# Side-chain fit between a minibinder and a lipoprotein

The target is a lipoprotein, or possibly one domain of it, and the binder is a helical minibinder of 87 residues.

Target sequence: MTVAFISGRTRRAGFALAAASAGLLVLSACDKPTPLATVTVGTNSVNAEASCRGENGKALADDKLTGCLSGVKDAKSIDYAPGSTLRLGVDPDVVEDGHKWIALLDGSPITEASAQTYRSFPGADVFSTGGQGAAPKEKKVSIVQVNKDSKPVSVWSFTLKRTS

Starting binder: GPKLSAEELYEEVRRLDVRSDSELEAFKRRFKALAKQIAENPDFDPEMREDGENYAKAVEFVRKPEGGRRFLELFQRGLEAYRRRQQ

The site on the target combines nonpolar strand residues, including Ile102 and Val144, with a loop carrying Pro109, Thr111, Glu112 and Ala113. The binder faces it with its third and fourth helices.

All structures, and all gains or losses in binding, are computational estimates rather than measurements. Each round makes one substitution in the template, the best binder so far.

## Round 1: Aspartate in place of Lys57

The predicted affinity of the Asp57 variant comes out far behind that of the template. Lys57, in the binder's third helix, lies against the target's Ala113 and Ser150 and hydrogen-bonds to the serine. With aspartate, no reliable binding arrangement emerges. A short, negatively charged side chain is probably a poor replacement for lysine's long hydrocarbon stem.

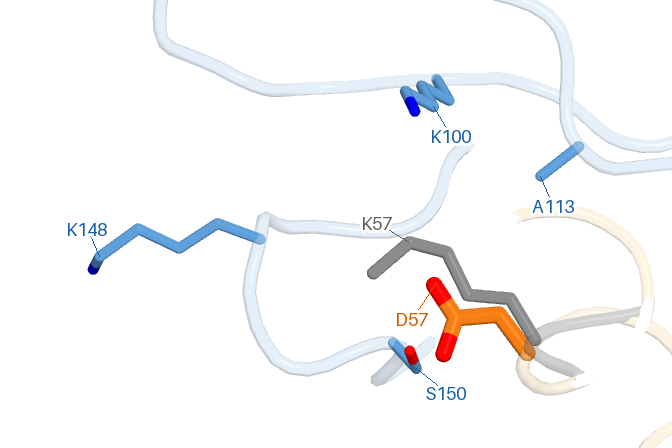
Aspartate (orange) in place of Lys57 (gray), overlaid on the template's pose, with target residues including Ala113 and Ser150 in blue. Only one of the repeated predictions is pictured each time, with dashes for its possible hydrogen bonds; some don't hold up in repeat predictions, and the text doesn't count them.

## Round 2: Tyrosine in place of Ala58

Think of tyrosine at position 58 as a large downgrade to predicted binding. The binder's Ala58 fits its methyl group against the target's Ile102 and Glu112, whereas the variant cannot be placed with confidence. The helix likely sits too close to the target here to admit an aromatic ring.

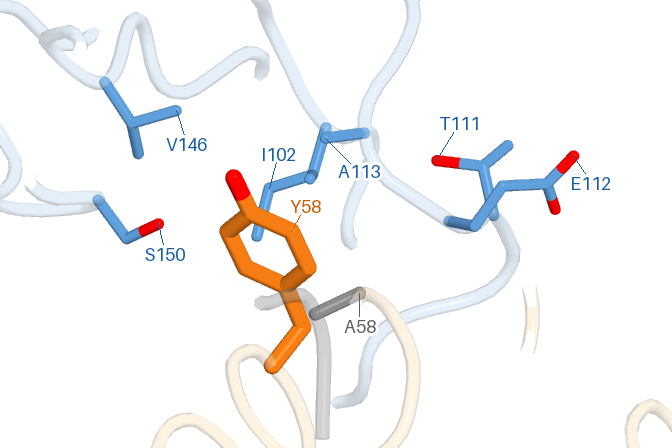
Tyrosine in place of Ala58, with the target's Ile102 and Glu112.

## Round 3: Arginine in place of Phe71

Computationally, the binder carrying Arg71 binds much less favorably than the template. Phe71, in the binder's fourth helix, rests on the target's Pro109, a common pairing of an aromatic face with a proline ring. Arginine leaves the complex uncertain, perhaps because a flexible, charged side chain covers that nonpolar surface poorly.

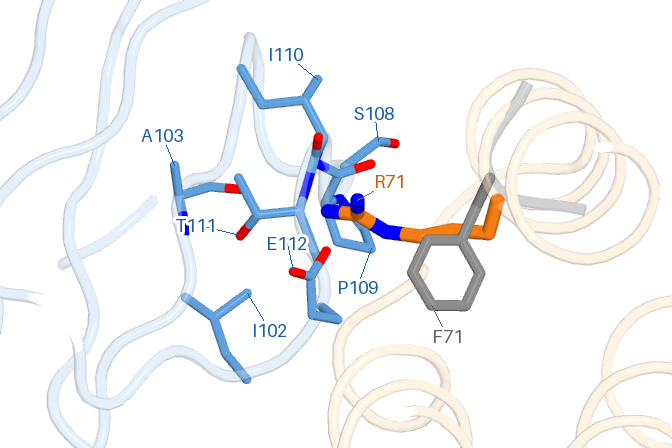
Arginine in place of Phe71, overlaid on the template's pose, with the target's Pro109 and Thr111.

## Round 4: Leucine in place of Phe61

With leucine at position 61, predicted binding goes up. The binder's Phe61 reaches across the target's Leu65, Ile102, Pro109, Val144, Val146 and Pro152, of which leucine keeps only Ile102 and Val144. Touching more residues need not mean fitting better: leucine may settle into this hydrophobic patch more easily than a rigid ring. The Leu61 variant becomes the template.

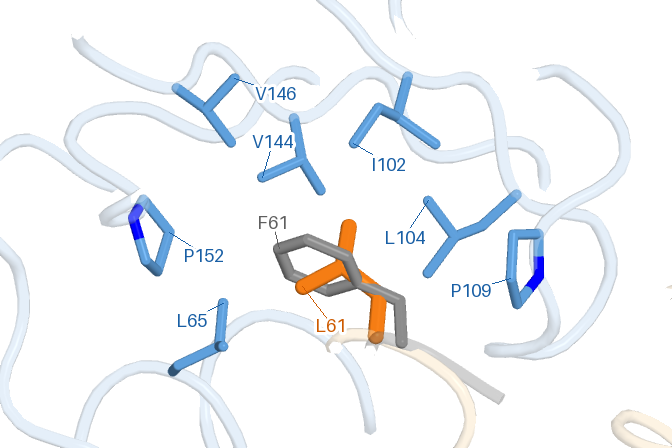
Leucine in place of Phe61, with the target's Leu65, Ile102, Val144 and Val146.

## Round 5: Tyrosine in place of Phe71

Set against the template, the Tyr71 variant falls far behind in computed affinity. The binder's Phe71 now touches the target's Thr111 as well as Pro109, but with tyrosine there is no dependable model of the complex. The only addition is a hydroxyl group, which may lack either room or a hydrogen-bonding partner.

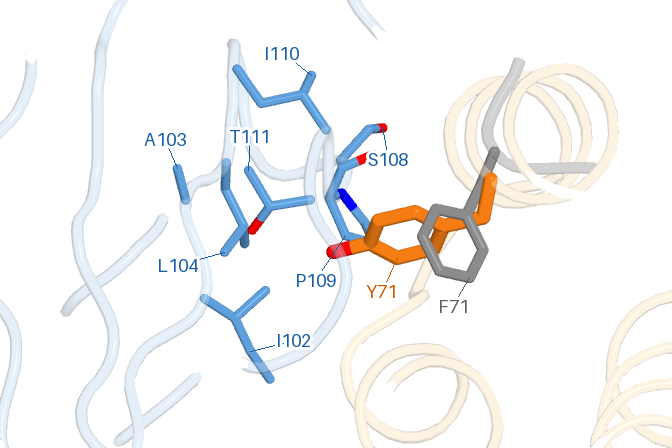
Tyrosine in place of Phe71, overlaid on the template's pose, with the target's Pro109 and Thr111.

## Round 6: Methionine in place of Leu74

Methionine at position 74 amounts to a major downgrade in modelled binding. Leu74, about a helical turn beyond Phe71 in the binder, leans on the target's Thr111. The variant finds no convincing position on the target. Since both side chains are hydrophobic, leucine's compact, branched shape may be what matters.

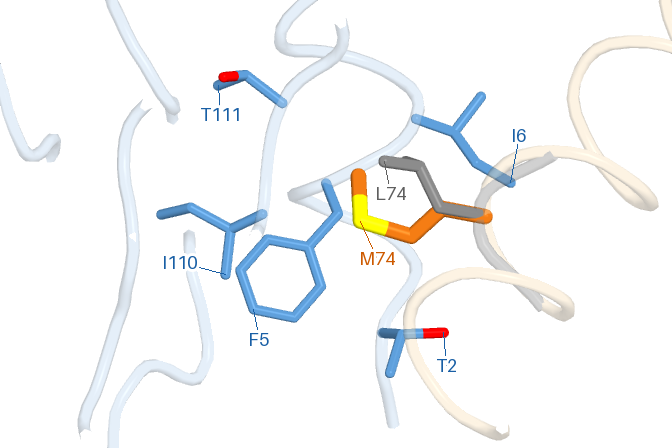
Methionine in place of Leu74, overlaid on the template's pose, with the target's Ile110 and Thr111.

## Round 7: Tryptophan in place of Asn54

The binder carrying Trp54 is computed to bind far less well than the template. The binder's Asn54 hydrogen-bonds to the target's Lys100 and nestles against Glu112 and Ala113. Both its side chain and its backbone also hydrogen-bond to the backbone of that alanine. Tryptophan leaves the binding mode unresolved, plausibly because its bulky ring cannot reproduce the small amide's close polar fit.

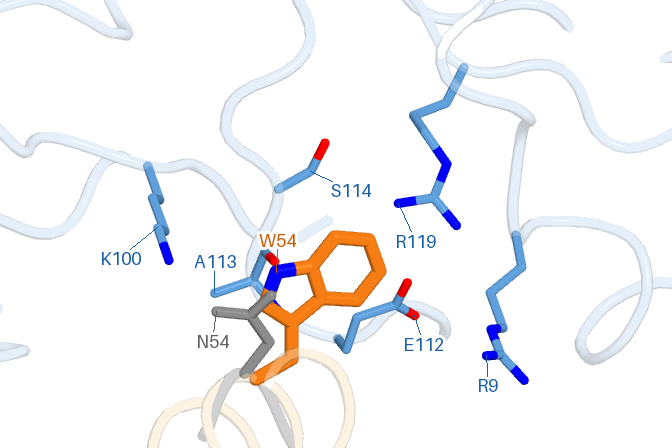
Tryptophan in place of Asn54, overlaid on the template's pose, with the target's Lys100, Glu112 and Ala113.

## Round 8: Valine in place of Leu61

With valine at position 61, predicted binding drops sharply. The template's Leu61 meets the target's Ile102 and Val144, while the variant has no well-defined placement. Valine is shorter, so it may fail to reach the patch, and its branching next to the backbone suits a helix less well. Of the side chains compared here, the intermediate size fares best.

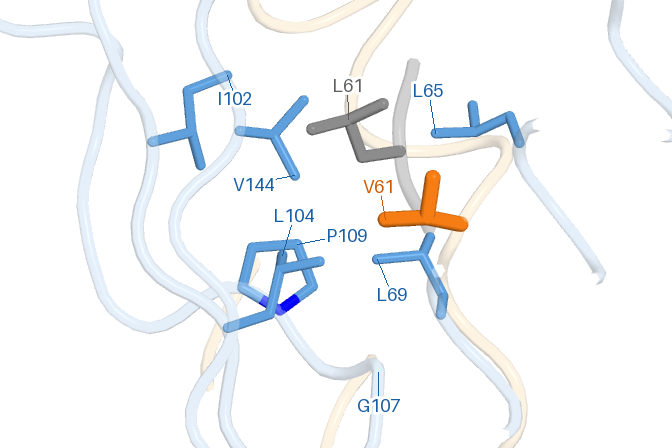
Valine in place of Leu61, with the target's Ile102, Leu104 and Val144.

## Round 9: Aspartate in place of Gly78

The predicted affinity of the Asp78 variant comes out far ahead of the template's. The binder's Gly78 makes no lasting contact with the target, and aspartate brings a negative charge close to the target's Glu112, which would ordinarily be repulsive. The contacts therefore do not explain the gain. One possibility is that replacing a flexible glycine steadies the fourth helix. Asp78 joins Leu61 in the template.

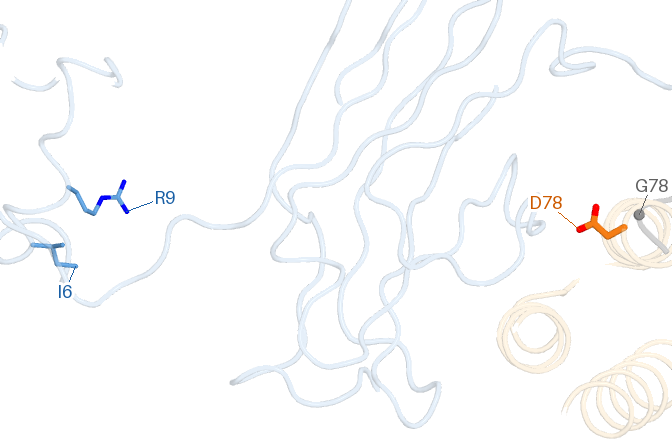
Aspartate in place of Gly78, with the target's Ile6 and Arg9.

## Round 10: Alanine in place of Leu74

Think of alanine at position 74 as a steep downgrade to expected binding. The binder's Leu74 still lies against the target's Thr111, and trimming it to a methyl group gives no trustworthy complex. Taken with the methionine result, this suggests that the position needs both sufficient bulk and a particular shape.

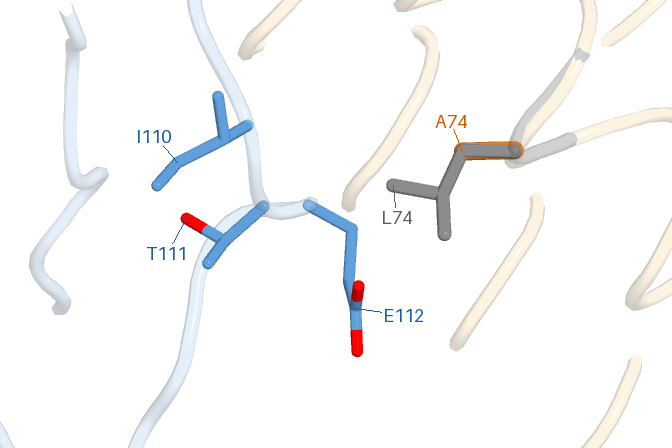
Alanine in place of Leu74, overlaid on the template's pose, with the target's Ile110, Thr111 and Glu112.

## Round 11: Isoleucine in place of Lys57

Computationally, the binder carrying Ile57 binds more favorably than the template. Isoleucine retains the contact with the target's Ala113 and Ser150 but gives up the hydrogen bond to the serine. Nonpolar packing thus seems to count for more here than that bond or a positive charge, consistent with the aspartate result.

Elsewhere, the binder's Arg63 gains a salt bridge to the target's Asp62, and the binder's Asn54 loses its packing against the target's Lys100, so the effect may be partly indirect. Ile57 is carried forward.

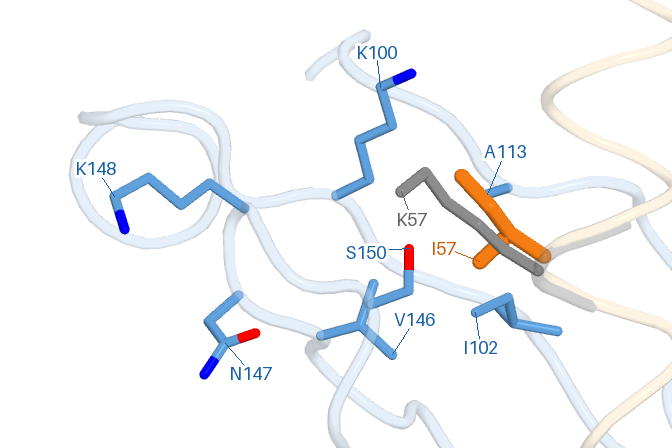
Isoleucine in place of Lys57, with the target's Lys100, Ala113 and Ser150.

## Round 12: Methionine in place of Ala58

With methionine at position 58, modelled binding falls a long way. The binder's Ala58 remains tucked against the target's Ile102 and Glu112, whereas the variant's position is in doubt. Methionine is slimmer and more flexible than tyrosine, so its poor showing strengthens the inference that space here is tight.

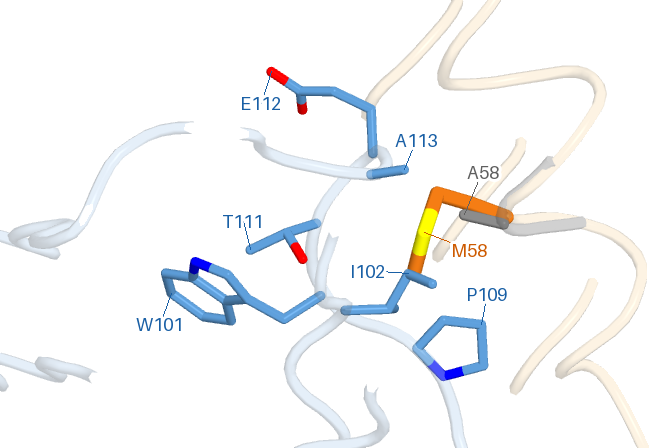
Methionine in place of Ala58, overlaid on the template's pose, with the target's Ile102 and Glu112.

## Round 13: Tyrosine in place of Phe71

Set against a template that now includes Ile57 and Asp78, the Tyr71 variant comes out far behind in predicted affinity. This time the complex can be modelled: phenylalanine touches the target's Pro109, and tyrosine touches both Pro109 and Thr111. These contacts do not account for the loss, although a cost of drawing the hydroxyl out of water would fit both tyrosine rounds.

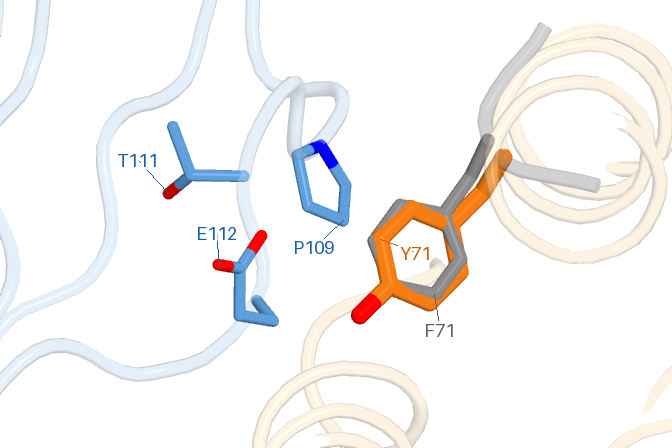
Tyrosine in place of Phe71, with the target's Pro109, Thr111 and Glu112.

## Round 14: Isoleucine in place of Asp51

Isoleucine at position 51 is a large downgrade to computed binding. The binder's Asp51 sits near the like charge of the target's Glu112, and isoleucine makes no consistent contact with the target. Removing an apparent repulsion would normally help, so the contacts leave this result unexplained. Aspartate may instead serve the binder's own structure.

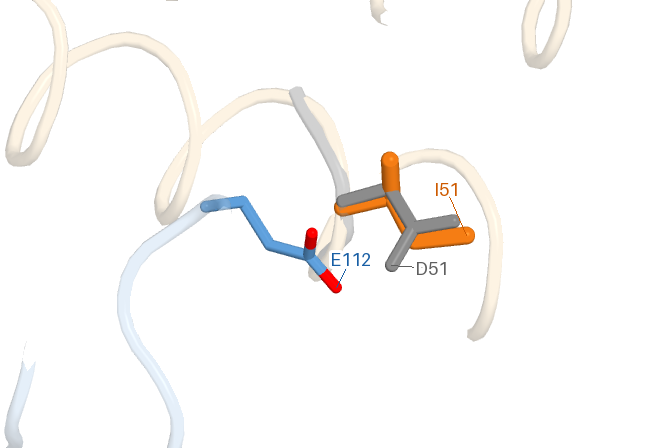
Isoleucine in place of Asp51, with the target's Glu112.

## Round 15: Valine in place of Asn54

The binder carrying Val54 is predicted to bind much more weakly than the template. The binder's Asn54 still hydrogen-bonds to the target's Lys100 and to the backbone of Ala113, while the variant cannot be reliably positioned. Valine is close to asparagine in size, but its side chain forms no hydrogen bonds. Together with the tryptophan result, this points to a need for the amide's polar contacts.

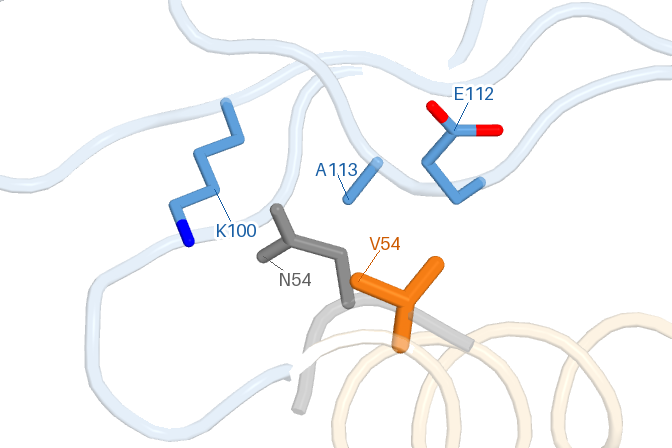
Valine in place of Asn54, with the target's Lys100, Glu112 and Ala113.

## The resulting design

The best design carries isoleucine in place of Lys57, leucine in place of Phe61 and aspartate in place of Gly78. It is predicted to bind far better than the starting binder, and its interface is modelled with confidence.

Final binder: GPKLSAEELYEEVRRLDVRSDSELEAFKRRFKALAKQIAENPDFDPEMREDGENYAIAVELVRKPEGGRRFLELFQRDLEAYRRRQQ

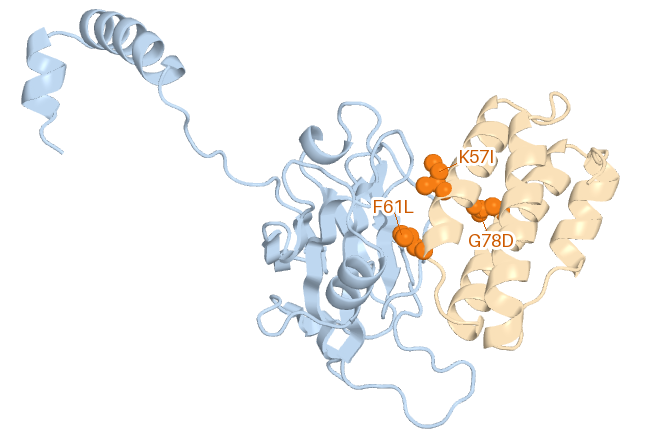
The whole final complex, with the target in pale blue, the binder in pale orange and the side chains of Ile57, Leu61 and Asp78 as orange spheres.

## What this target wants from a binder

Along the binder's third helix, the predictions favor a polar anchor followed by closely fitted nonpolar side chains. Asparagine at 54 supplies hydrogen bonds to the target's Lys100 and Ala113. Isoleucine at 57 covers the target's Ala113 and Ser150, and a small alanine at 58 fits against its Ile102 and Glu112. A medium-sized leucine at 61 meets the target's Ile102, Leu104 and Val144 in the final model. In the loop that follows, the binder's Arg63 pairs with the target's Asp62 and hydrogen-bonds to its Thr66, though no substitution tests that position.

Along the fourth helix, the predictions favor phenylalanine at 71 on the target's Pro109, and leucine at 74 against the same target loop, where it finally touches Ile110. They also prefer aspartate to glycine at 78, and to isoleucine at 51, despite the target's nearby Glu112.

The substitutions to avoid, by these predictions, are those that remove the amide at 54, put aspartate at 57, enlarge 58, shrink 61 to valine, add polarity at 71, or exchange leucine at 74 for methionine or alanine.